Transcriptional regulator from the Terrabacteria group: what its surface asks of a small binder

Target, a transcriptional regulator from the Terrabacteria group, possibly one domain of it: MNPKETVDLQRASQLLKLLGDKTRLTMMKLLSSHECCVCEFVGIFKMSQPAISQHLRKLRDIELVREERRGQWIFYSINSEHEDYLLIKSILDQLPGQDESINDLEKQGLRISCG
Starting binder, a minibinder of 71 residues: SALANFRRRLAEIAAHVREFERLVERSLEQGPEAEGAITEEDVEDFAQFLVQRLMLAKRNFRRDLRREAQQ

Co-folded model of the target and the binder:
């Protein structure tokens, strides 16, 4: 299904309320350029693992992210086929990149990536 | 040293376990309907998280041993 060019106001309000959390907004920006596991988000945000997983469930439940099991790992990625993807992308494209967070994670020995 | 780094990683994992234990205790005191209560899914996710952290600690240990052998 291709993303819609416009989003109805009720749906847009829902999405904006969900993304109005700095942690979830930062997660979405990370996932716009990277795939990440829960372990990596715990390392980046210094939050408890249940708090991280609860944020990710909110994003997964509205299908903004997908999860994929690869062995013992569960990788999260942005859902570019989401009905409202163009709205989400337009927001994320105006946010600062998070590559430094990924680089710091790798220096700590916590980056999973493809390995 | 590779062993010292490994022990540090295990200590970090132990700290995560103690933190989760405190969260479970708080959840039991507040009841299942409280905001932020620990659910069965949270317990399953935490178990998976521990496996993943142990796998990372193992990978880092192997890498550190290889680097020490090359010095």
């Amino acid at each position: 299904m291709n993303p819609k060019e416009t989003v109805d106001l009720q749906r847009a309000s829902q999405l904006l309320k969900l993304l109005g959390d700095k942690t979830r907004l930062t997660m979405m920006k990370l996932l716009s350029s990277h795939e990440c596991c829960v372990c990596e988000f715990v390392g980046i945000f210094k939050m408890s693992q249940p708090a991280i997983s609860q944020h990710l469930r909110k994003l997964r439940d509205i299908e903004l992210v997908r999860e994929e099991r690869r062995g013992q790992w569960i990788f999260y990625s942005i859902n570019s086929e989401h009905e409202d993807y163009l709205l989400i992308k337009s927001i994320l494209d105006q946010l600062p990149g998070q590559d430094e967070s990924i680089n710091d994670l790798e220096k700590q020995g916590l980056r999973i990536s493809c390995g | 040293s590779a062993l010292a780094n490994f022990r540090r990683r295990l200590a970090e994992i132990a700290a995560h376990v103690r933190e989760f234990e405190r969260l479970v205790e708080r959840s039991l005191e507040q009841g299942p309907e409280a905001e932020g209560a620990i659910t069965e899914e949270d317990v399953e996710d935490f178990a998976q998280f521990l496996v993943q952290r142990l796998m990372l600690a193992k990978r880092n240990f192997r890498r550190d041993l290889r680097r020490e052998a090359q010095q």

Where does this binder sit? Two of its helices and the loop between them face the target. Helix 1 reaches the target's Ser48, Pro50 and Gln108. Helix 2 runs past Arg57 and Gln49, over Cys39 and Val42, and on to Gln72, Trp73, Leu110 and Ile112. So the site mixes greasy patches, positive charge and exposed backbone. Every structure and binding effect described here is computed; none has been measured in a laboratory. Each trial changes the template, the best design so far, and a changed binder replaces the template only if it is predicted to bind better.

Trial 1: judge the variant carrying F20V and L56V. Does binding to the target drop?
Prediction: yes, it drops a long way, and the template stays as it is. Phe20, in helix 1, lies against the target's Pro50, and Val20 still does. Leu56, in helix 2, touches Leu110 and Ile112, but Val56 keeps only Leu110. Arg59 gains hydrogen bonds to the backbone of Gly109 and Arg111, which evidently do not compensate. Both mutations shorten a greasy side chain, a likely reason for the loss, though the trial cannot divide the blame.

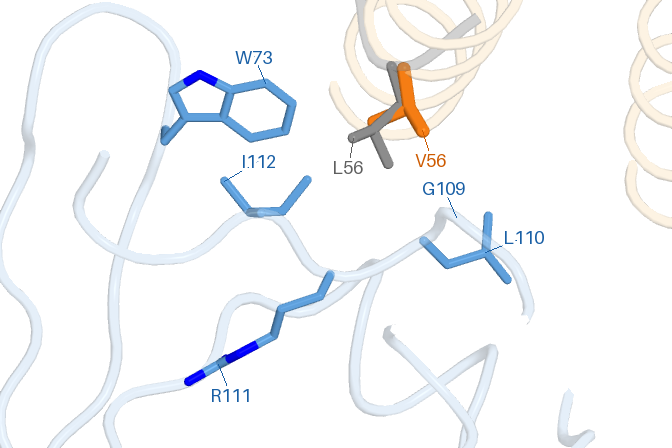
Close-up of L56V, with the old side chain in gray, the new one in orange and the target's Trp73, Gly109, Leu110, Arg111 and Ile112 in blue. Here and below, any dashes link polar atoms that lie close in one sampled model; the text follows the consensus of the predictions, so the two can differ.

Trial 2: is the variant with V51P and Q52E worse at binding the target than the template?
Prediction: yes, it is worse, and the template is kept. Both residues are in helix 2. Residue 51 only grazes the target's Gln72 before and after. Gln52 contacts Cys39 and Trp73 and hydrogen-bonds to the backbone of Gln72; Glu52 keeps Trp73 and bonds to the backbone of Ile74 instead. The whole binder also shifts, and Arg9 loses its hydrogen bond to the backbone of Gln108. Proline fits poorly inside a helix, so V51P may be the cause, but Q52E is not cleared by this trial.

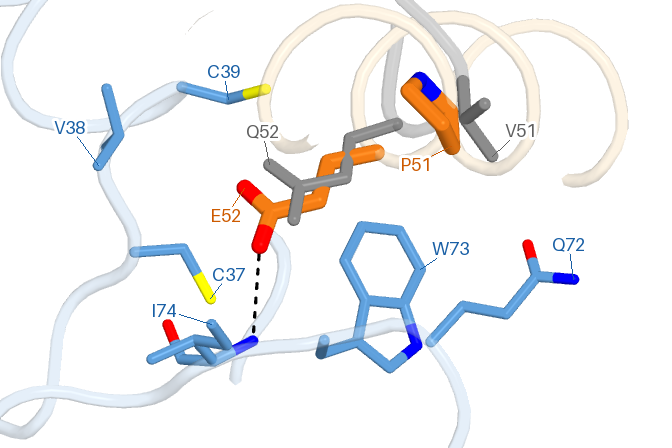
Close-up of Q52E and V51P, with the target's Cys37, Val38, Cys39, Gln72, Trp73 and Ile74.

Trial 3: would Q48T and N60T leave the binder binding the target any differently from the template?
Prediction: yes, more weakly, so the template stands. Gln48, in helix 2, lightly touches the target's Arg69 and Gln72, and Thr48 has no lasting contact. Further along the helix, Asn60 hydrogen-bonds to the backbone of Gly109, while Thr60 merely brushes that glycine. Threonine lacks the amide group of both original residues, which probably explains the lost contacts.

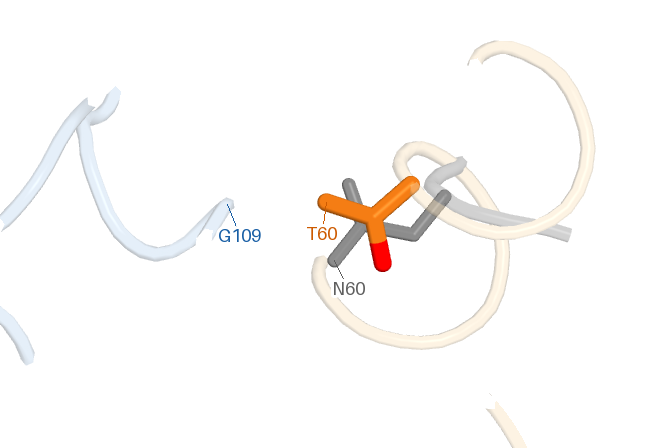
Close-up of N60T, with the target's Gly109.

Trial 4: does F20R reduce the binder's affinity for the target?
Prediction: yes, affinity seems to decrease, and the template is unchanged. Phe20 rests on the target's Pro50; Arg20 makes only slight contact with it. Nearby, Glu19 loses Ser48, Ile38 loses Pro50, and Asp42 loses its hydrogen bond to Gln54. Arg59 gains one to the backbone of Arg111. The likely reason is that a charged side chain is a poor substitute for a greasy aromatic one against proline.

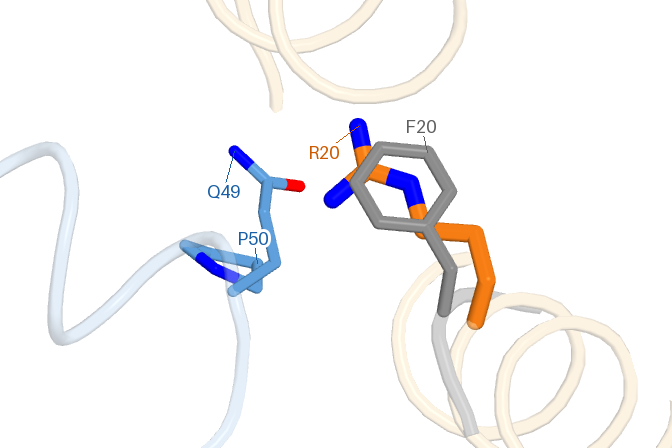
Close-up of F20R, with the target's Gln49 and Pro50.

Trial 5: judge the variant carrying G36P and F46Y. Does binding to the target drop?
Prediction: yes, it drops, and the template stays. Residue 36 is in the loop, where glycine grazes the target's Gln54 and proline grazes Ser48 as well. Residue 46, in helix 2, lies against Gln49 as either phenylalanine or tyrosine. Arg53 even gains contact with Leu110. Nothing in these contacts accounts for the loss, and the two mutations cannot be separated.

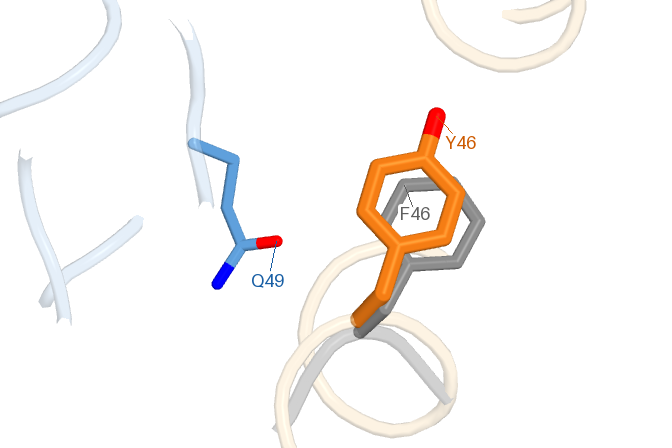
Close-up of F46Y, with the target's Gln49.

Trial 6: is the F49H variant worse at binding the target than the template?
Prediction: yes, it is far worse, and the template is retained. Phe49, in the middle of helix 2, touches the target's Cys39, Val42 and Gln49. His49 touches the same three, though neighboring Arg53 loses Cys39. The contact list therefore hides most of the damage. A plausible reason is that histidine is more polar than phenylalanine and suits this largely greasy spot less well.

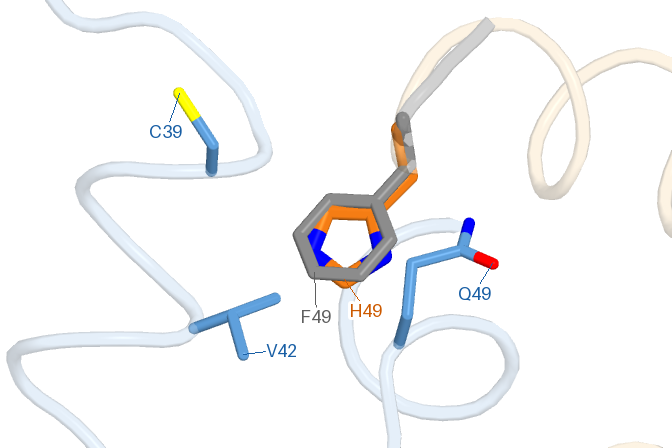
Close-up of F49H, with the target's Cys39, Val42 and Gln49.

Trial 7: would V51I and L56F leave the binder binding the target any differently from the template?
Prediction: yes, more weakly, so the template does not change. Ile51 grazes Gln72 just as Val51 does. Phe56 keeps Leu110 and Ile112 and adds Cys39, Trp73 and Arg111, and there are further gains at Asp45, Arg53 and Arg59. More contacts, then, do not guarantee a better binder. The larger side chains may be harder to fit, but the contacts do not show this.

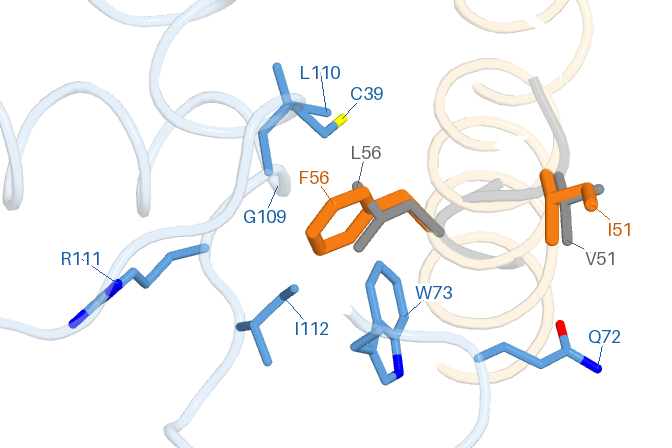
Close-up of L56F and V51I, with the target's Cys39, Gln72, Trp73, Gly109, Leu110, Arg111 and Ile112.

Trial 8: does the pair E41I and Q52E reduce the binder's affinity for the target?
Prediction: no, affinity seems to increase, and this variant becomes the template. Glu41, at the start of helix 2, has salt bridges with the target's Arg57 and Arg60. Ile41 gives these up but still lies on Arg57. Glu52 keeps Cys39 and Trp73, and hydrogen-bonds to the backbone of Cys39 and Ile74. Gln48 gains a hydrogen bond to Arg69 and contact with Ile74, while Asp45 gains Ser53. On the other side, Ile38 loses Pro50 and Asp42 its hydrogen bond to Gln54. The new backbone bonds are a likely source of the gain, but the credit belongs to the pair.

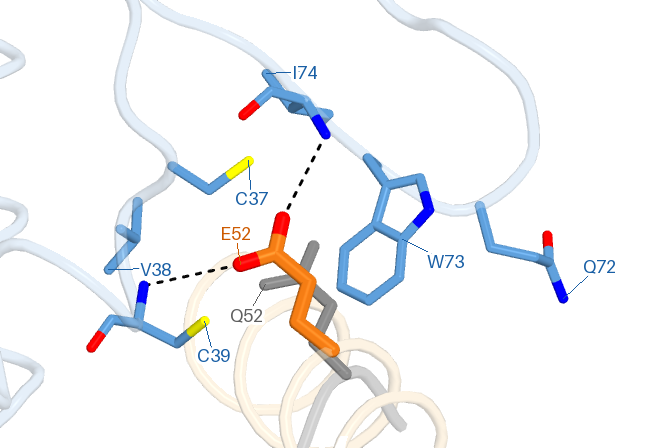
Close-up of Q52E, with the target's Cys37, Val38, Cys39, Gln72, Trp73 and Ile74.

Trial 9: judge the variant carrying I41L and E52D. Does binding to the target drop?
Prediction: yes, it drops sharply, and the template from trial 8 remains. Leu41 still lies on Arg57. Asp52 still touches Cys39 and Trp73 but loses both hydrogen bonds to the target's backbone, and Gln48 loses its bond to Arg69. Arg53 gains one to the backbone of Cys39. Aspartate has the same charge as glutamate on a shorter side chain, so reach is the probable problem, although I41L may contribute.

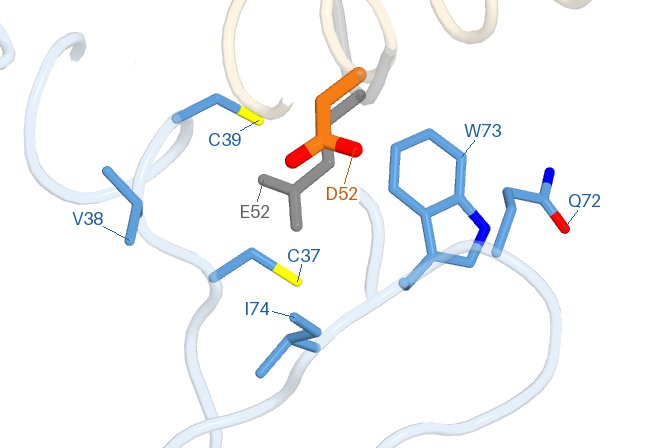
Close-up of E52D, with the target's Cys37, Val38, Cys39, Gln72, Trp73 and Ile74.

Trial 10: is the F49N variant worse at binding the target than the template?
Prediction: yes, it is far worse, and the template is kept. Phe49 touches Cys39, Val42 and Gln49, whereas the model cannot place Asn49 reliably. Asparagine is small and polar, which probably leaves the greasy part of this site poorly filled.

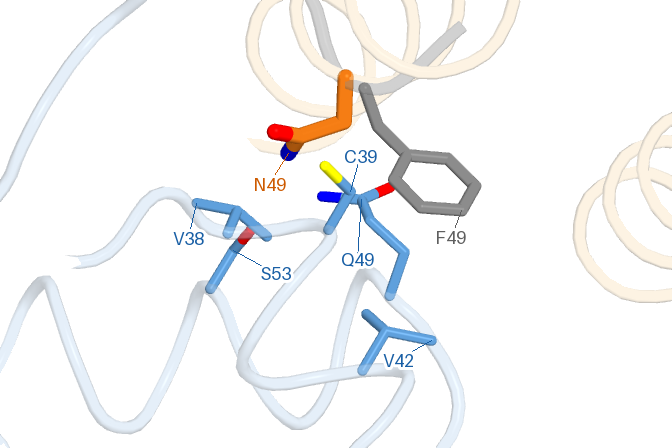
Close-up of F49N, with the target's Val38, Cys39, Val42, Gln49 and Ser53.

Trial 11: would R9K and F20I leave the binder binding the target any differently from the template?
Prediction: yes, more weakly, so the template holds. Both residues are in helix 1. Lys9 keeps the hydrogen bond to the backbone of Gln108, and Ile20 keeps contact with Pro50. The contacts look intact and do not explain the loss. One possibility is that isoleucine lacks the flat aromatic ring of phenylalanine, but R9K could matter too.

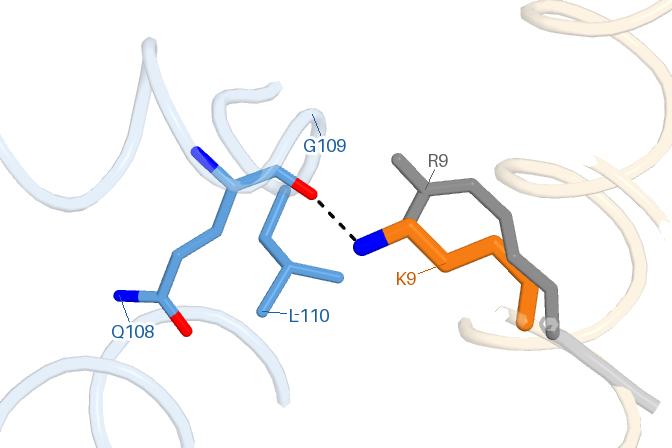
Close-up of R9K, with the target's Gln108, Gly109 and Leu110.

Trial 12: does the pair F46P and F49M reduce the binder's affinity for the target?
Prediction: yes, affinity seems to fall heavily, and the template is unchanged. Phe46 lies on Gln49, and Phe49 on Cys39, Val42 and Gln49. Neither replacement has a position the model can trust. Proline tends to disrupt a helix, a likely contributor, but the share due to F49M is unknown.

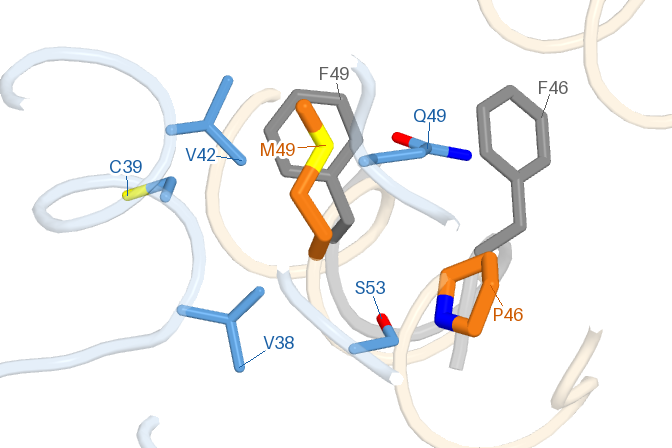
Close-up of F49M and F46P, with the target's Val38, Cys39, Val42, Gln49 and Ser53.

Trial 13: judge the variant carrying F46Y and E52D. Does binding to the target drop?
Prediction: yes, it drops by a large margin, and the template stays. Tyr46 still lies on Gln49. Asp52 again loses the hydrogen bonds to the backbone of Cys39 and Ile74, and Gln48 again loses Arg69. The shorter acid is the likelier culprit, since trial 9 shows the same losses with a different partner mutation, but neither trial tests E52D alone.

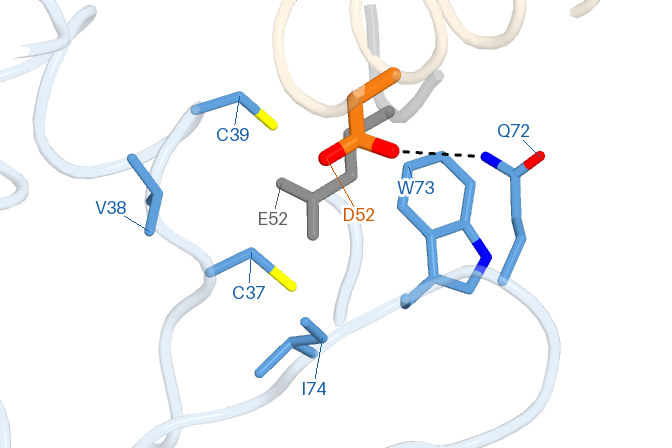
Close-up of E52D, with the target's Cys37, Val38, Cys39, Gln72, Trp73 and Ile74.

Trial 14: is the variant with H16Y and R53Y worse at binding the target than the template?
Prediction: no, it is better, and it becomes the template. His16, in helix 1, only skims the target's Val42, while Tyr16 settles against it. In helix 2, Arg53 touches Cys39, and Tyr53 turns to Leu110 instead. Arg9 also gains Leu110. Glu52 gives up Cys39 but keeps its hydrogen bond to the backbone of Ile74. Aromatic rings suit greasy neighbors such as valine and leucine, a reasonable explanation for the pair, though not for either mutation alone.

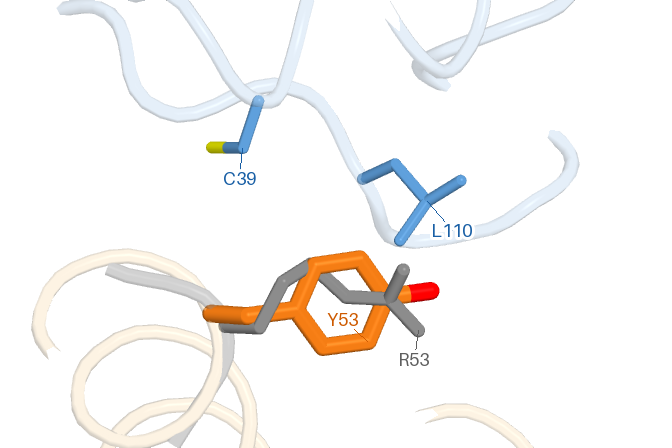
Close-up of R53Y, with the target's Cys39 and Leu110.

Trial 15: would L23E leave the binder binding the target any differently from the template?
Prediction: yes, more strongly, and L23E joins the template. Leu23, in helix 1, lies on Pro50. Glu23 keeps that contact and adds Ser48. In the loop, Glu35 gains a salt bridge with the target's Lys58, and the backbones of Gly36 and Ala37 gain hydrogen bonds to Gln54. A charged side chain probably suits the polar serine better than leucine does; why the loop improves as well is not clear from the contacts.

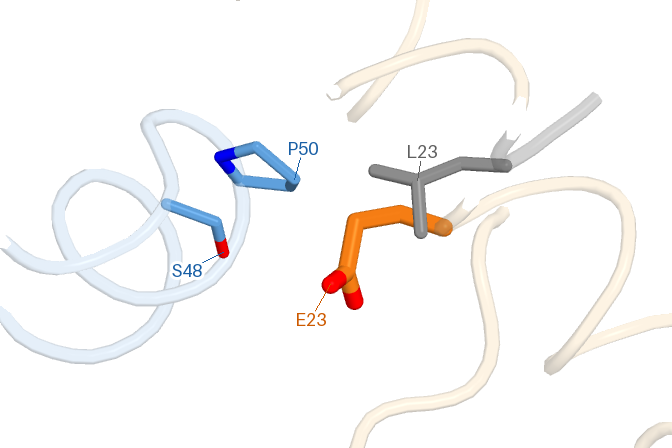
Close-up of L23E, with the target's Ser48 and Pro50.

Trial 16: does L56M reduce the binder's affinity for the target?
Prediction: yes, affinity seems to decrease, and the template stays. In this template Leu56 touches Leu110. Met56 touches Leu110, Trp73 and Ile112, yet the backbone of Ala37 loses its hydrogen bond to Gln54. Methionine is more flexible than leucine, so holding it in place may cost more than the extra contacts return.

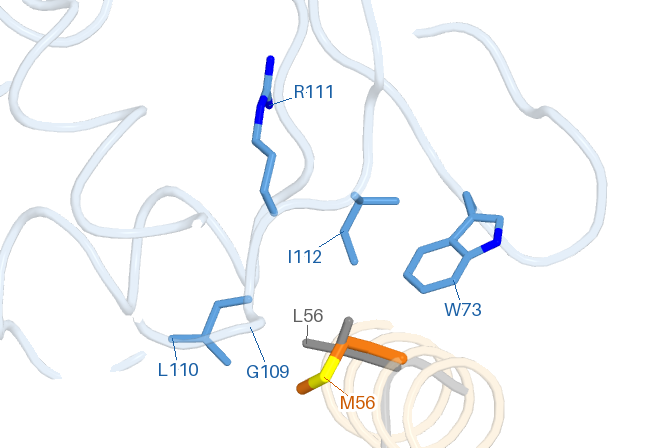
Close-up of L56M, with the target's Trp73, Gly109, Leu110, Arg111 and Ile112.

Trial 17: judge the I38L variant. Does binding to the target drop?
Prediction: yes, it drops, and the template is retained. Ile38, in the loop, lies on Pro50; Leu38 finds no stable contact. Glu23 loses Ser48, Glu35 its salt bridge with Lys58, and the backbone of Gly36 its hydrogen bond to Gln54. Leucine is the same size but branches differently, and that shape seems to matter here.

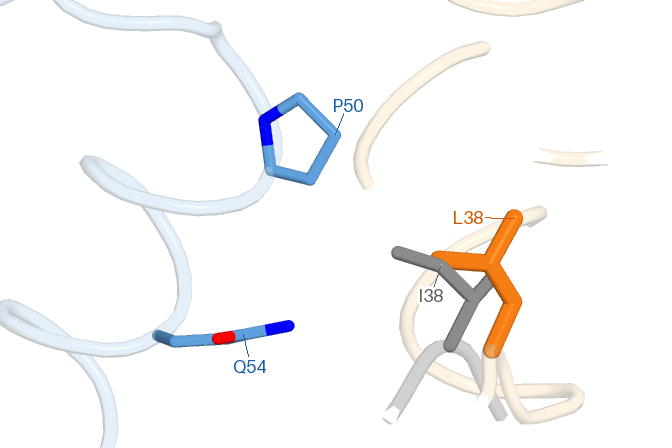
Close-up of I38L, with the target's Pro50 and Gln54.

Trial 18: is the variant with I41M and F49W worse at binding the target than the template?
Prediction: yes, it is far worse, and the template is unchanged. Met41 still lies on Arg57. Trp49 keeps Cys39, Val42 and Gln49 and adds Val38, but Tyr16 loses Val42, and Glu19 and Glu23 both lose Ser48. Tryptophan's extra bulk may disturb helix 1, though I41M is not ruled out.

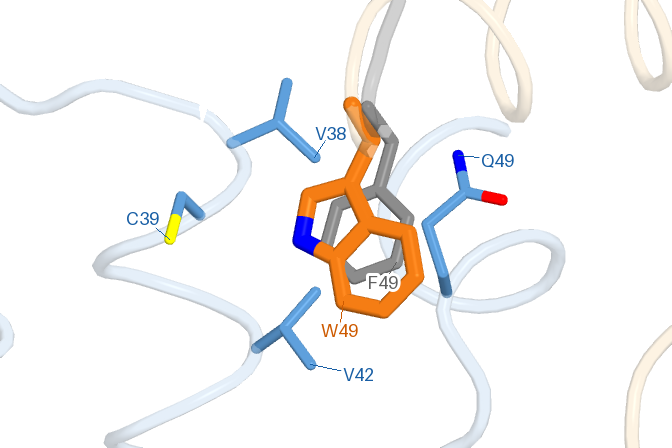
Close-up of F49W, with the target's Val38, Cys39, Val42 and Gln49.

Which design ends up best? It is the template set at trial 15, carrying H16Y, L23E, E41I, Q52E and R53Y, and it is predicted to bind far better than the starting binder.
Final binder: SALANFRRRLAEIAAYVREFEREVERSLEQGPEAEGAITEIDVEDFAQFLVEYLMLAKRNFRRDLRREAQQ

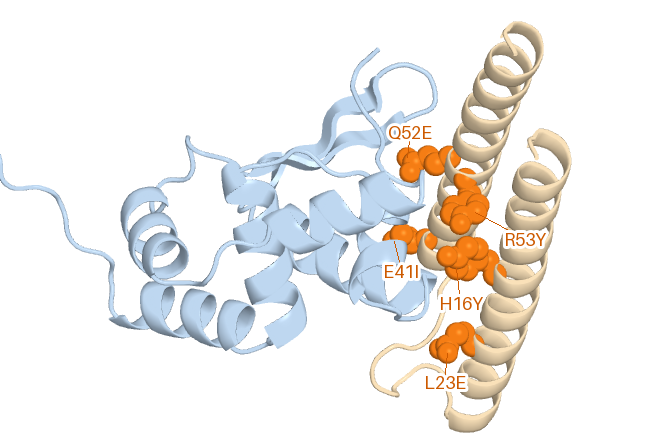
The whole final complex, with the target in pale blue, the binder in pale orange and the side chains that differ from the start as orange spheres.

So what does this target want from a binder? The predictions favor phenylalanine at position 49, against Cys39, Val42 and Gln49: histidine and asparagine fail there alone, and methionine and tryptophan fail in company. They favor phenylalanine at 20 against Pro50, where arginine is worse alone and valine and isoleucine do no better in pairs. Leucine at 56, facing Leu110, outdoes methionine, and probably valine and phenylalanine. Isoleucine at 38 outdoes leucine.

Polar groups matter where the target offers backbone or charge. Glutamate at 52 reaches the backbone of Ile74, and the shorter aspartate appears in two heavy losses, each with a partner. Glutamate at 23 helps beside Ser48 and Pro50. Asparagine at 60, bonded to the backbone of Gly109, looks worth keeping, though its only test is shared with Q48T. Asp42 and Asp45 have salt bridges with Arg57 in the final model, but no trial tests them. Tyrosines at 16 and 53, and isoleucine at 41, are favored only as parts of winning pairs.

What should be avoided? Proline within helix 2 is a poor bet, though it is never tried alone. So is swapping a well-seated greasy residue for a polar, smaller or bulkier one. Finally, a longer contact list is not enough: several variants gain contacts and are still predicted to bind more weakly.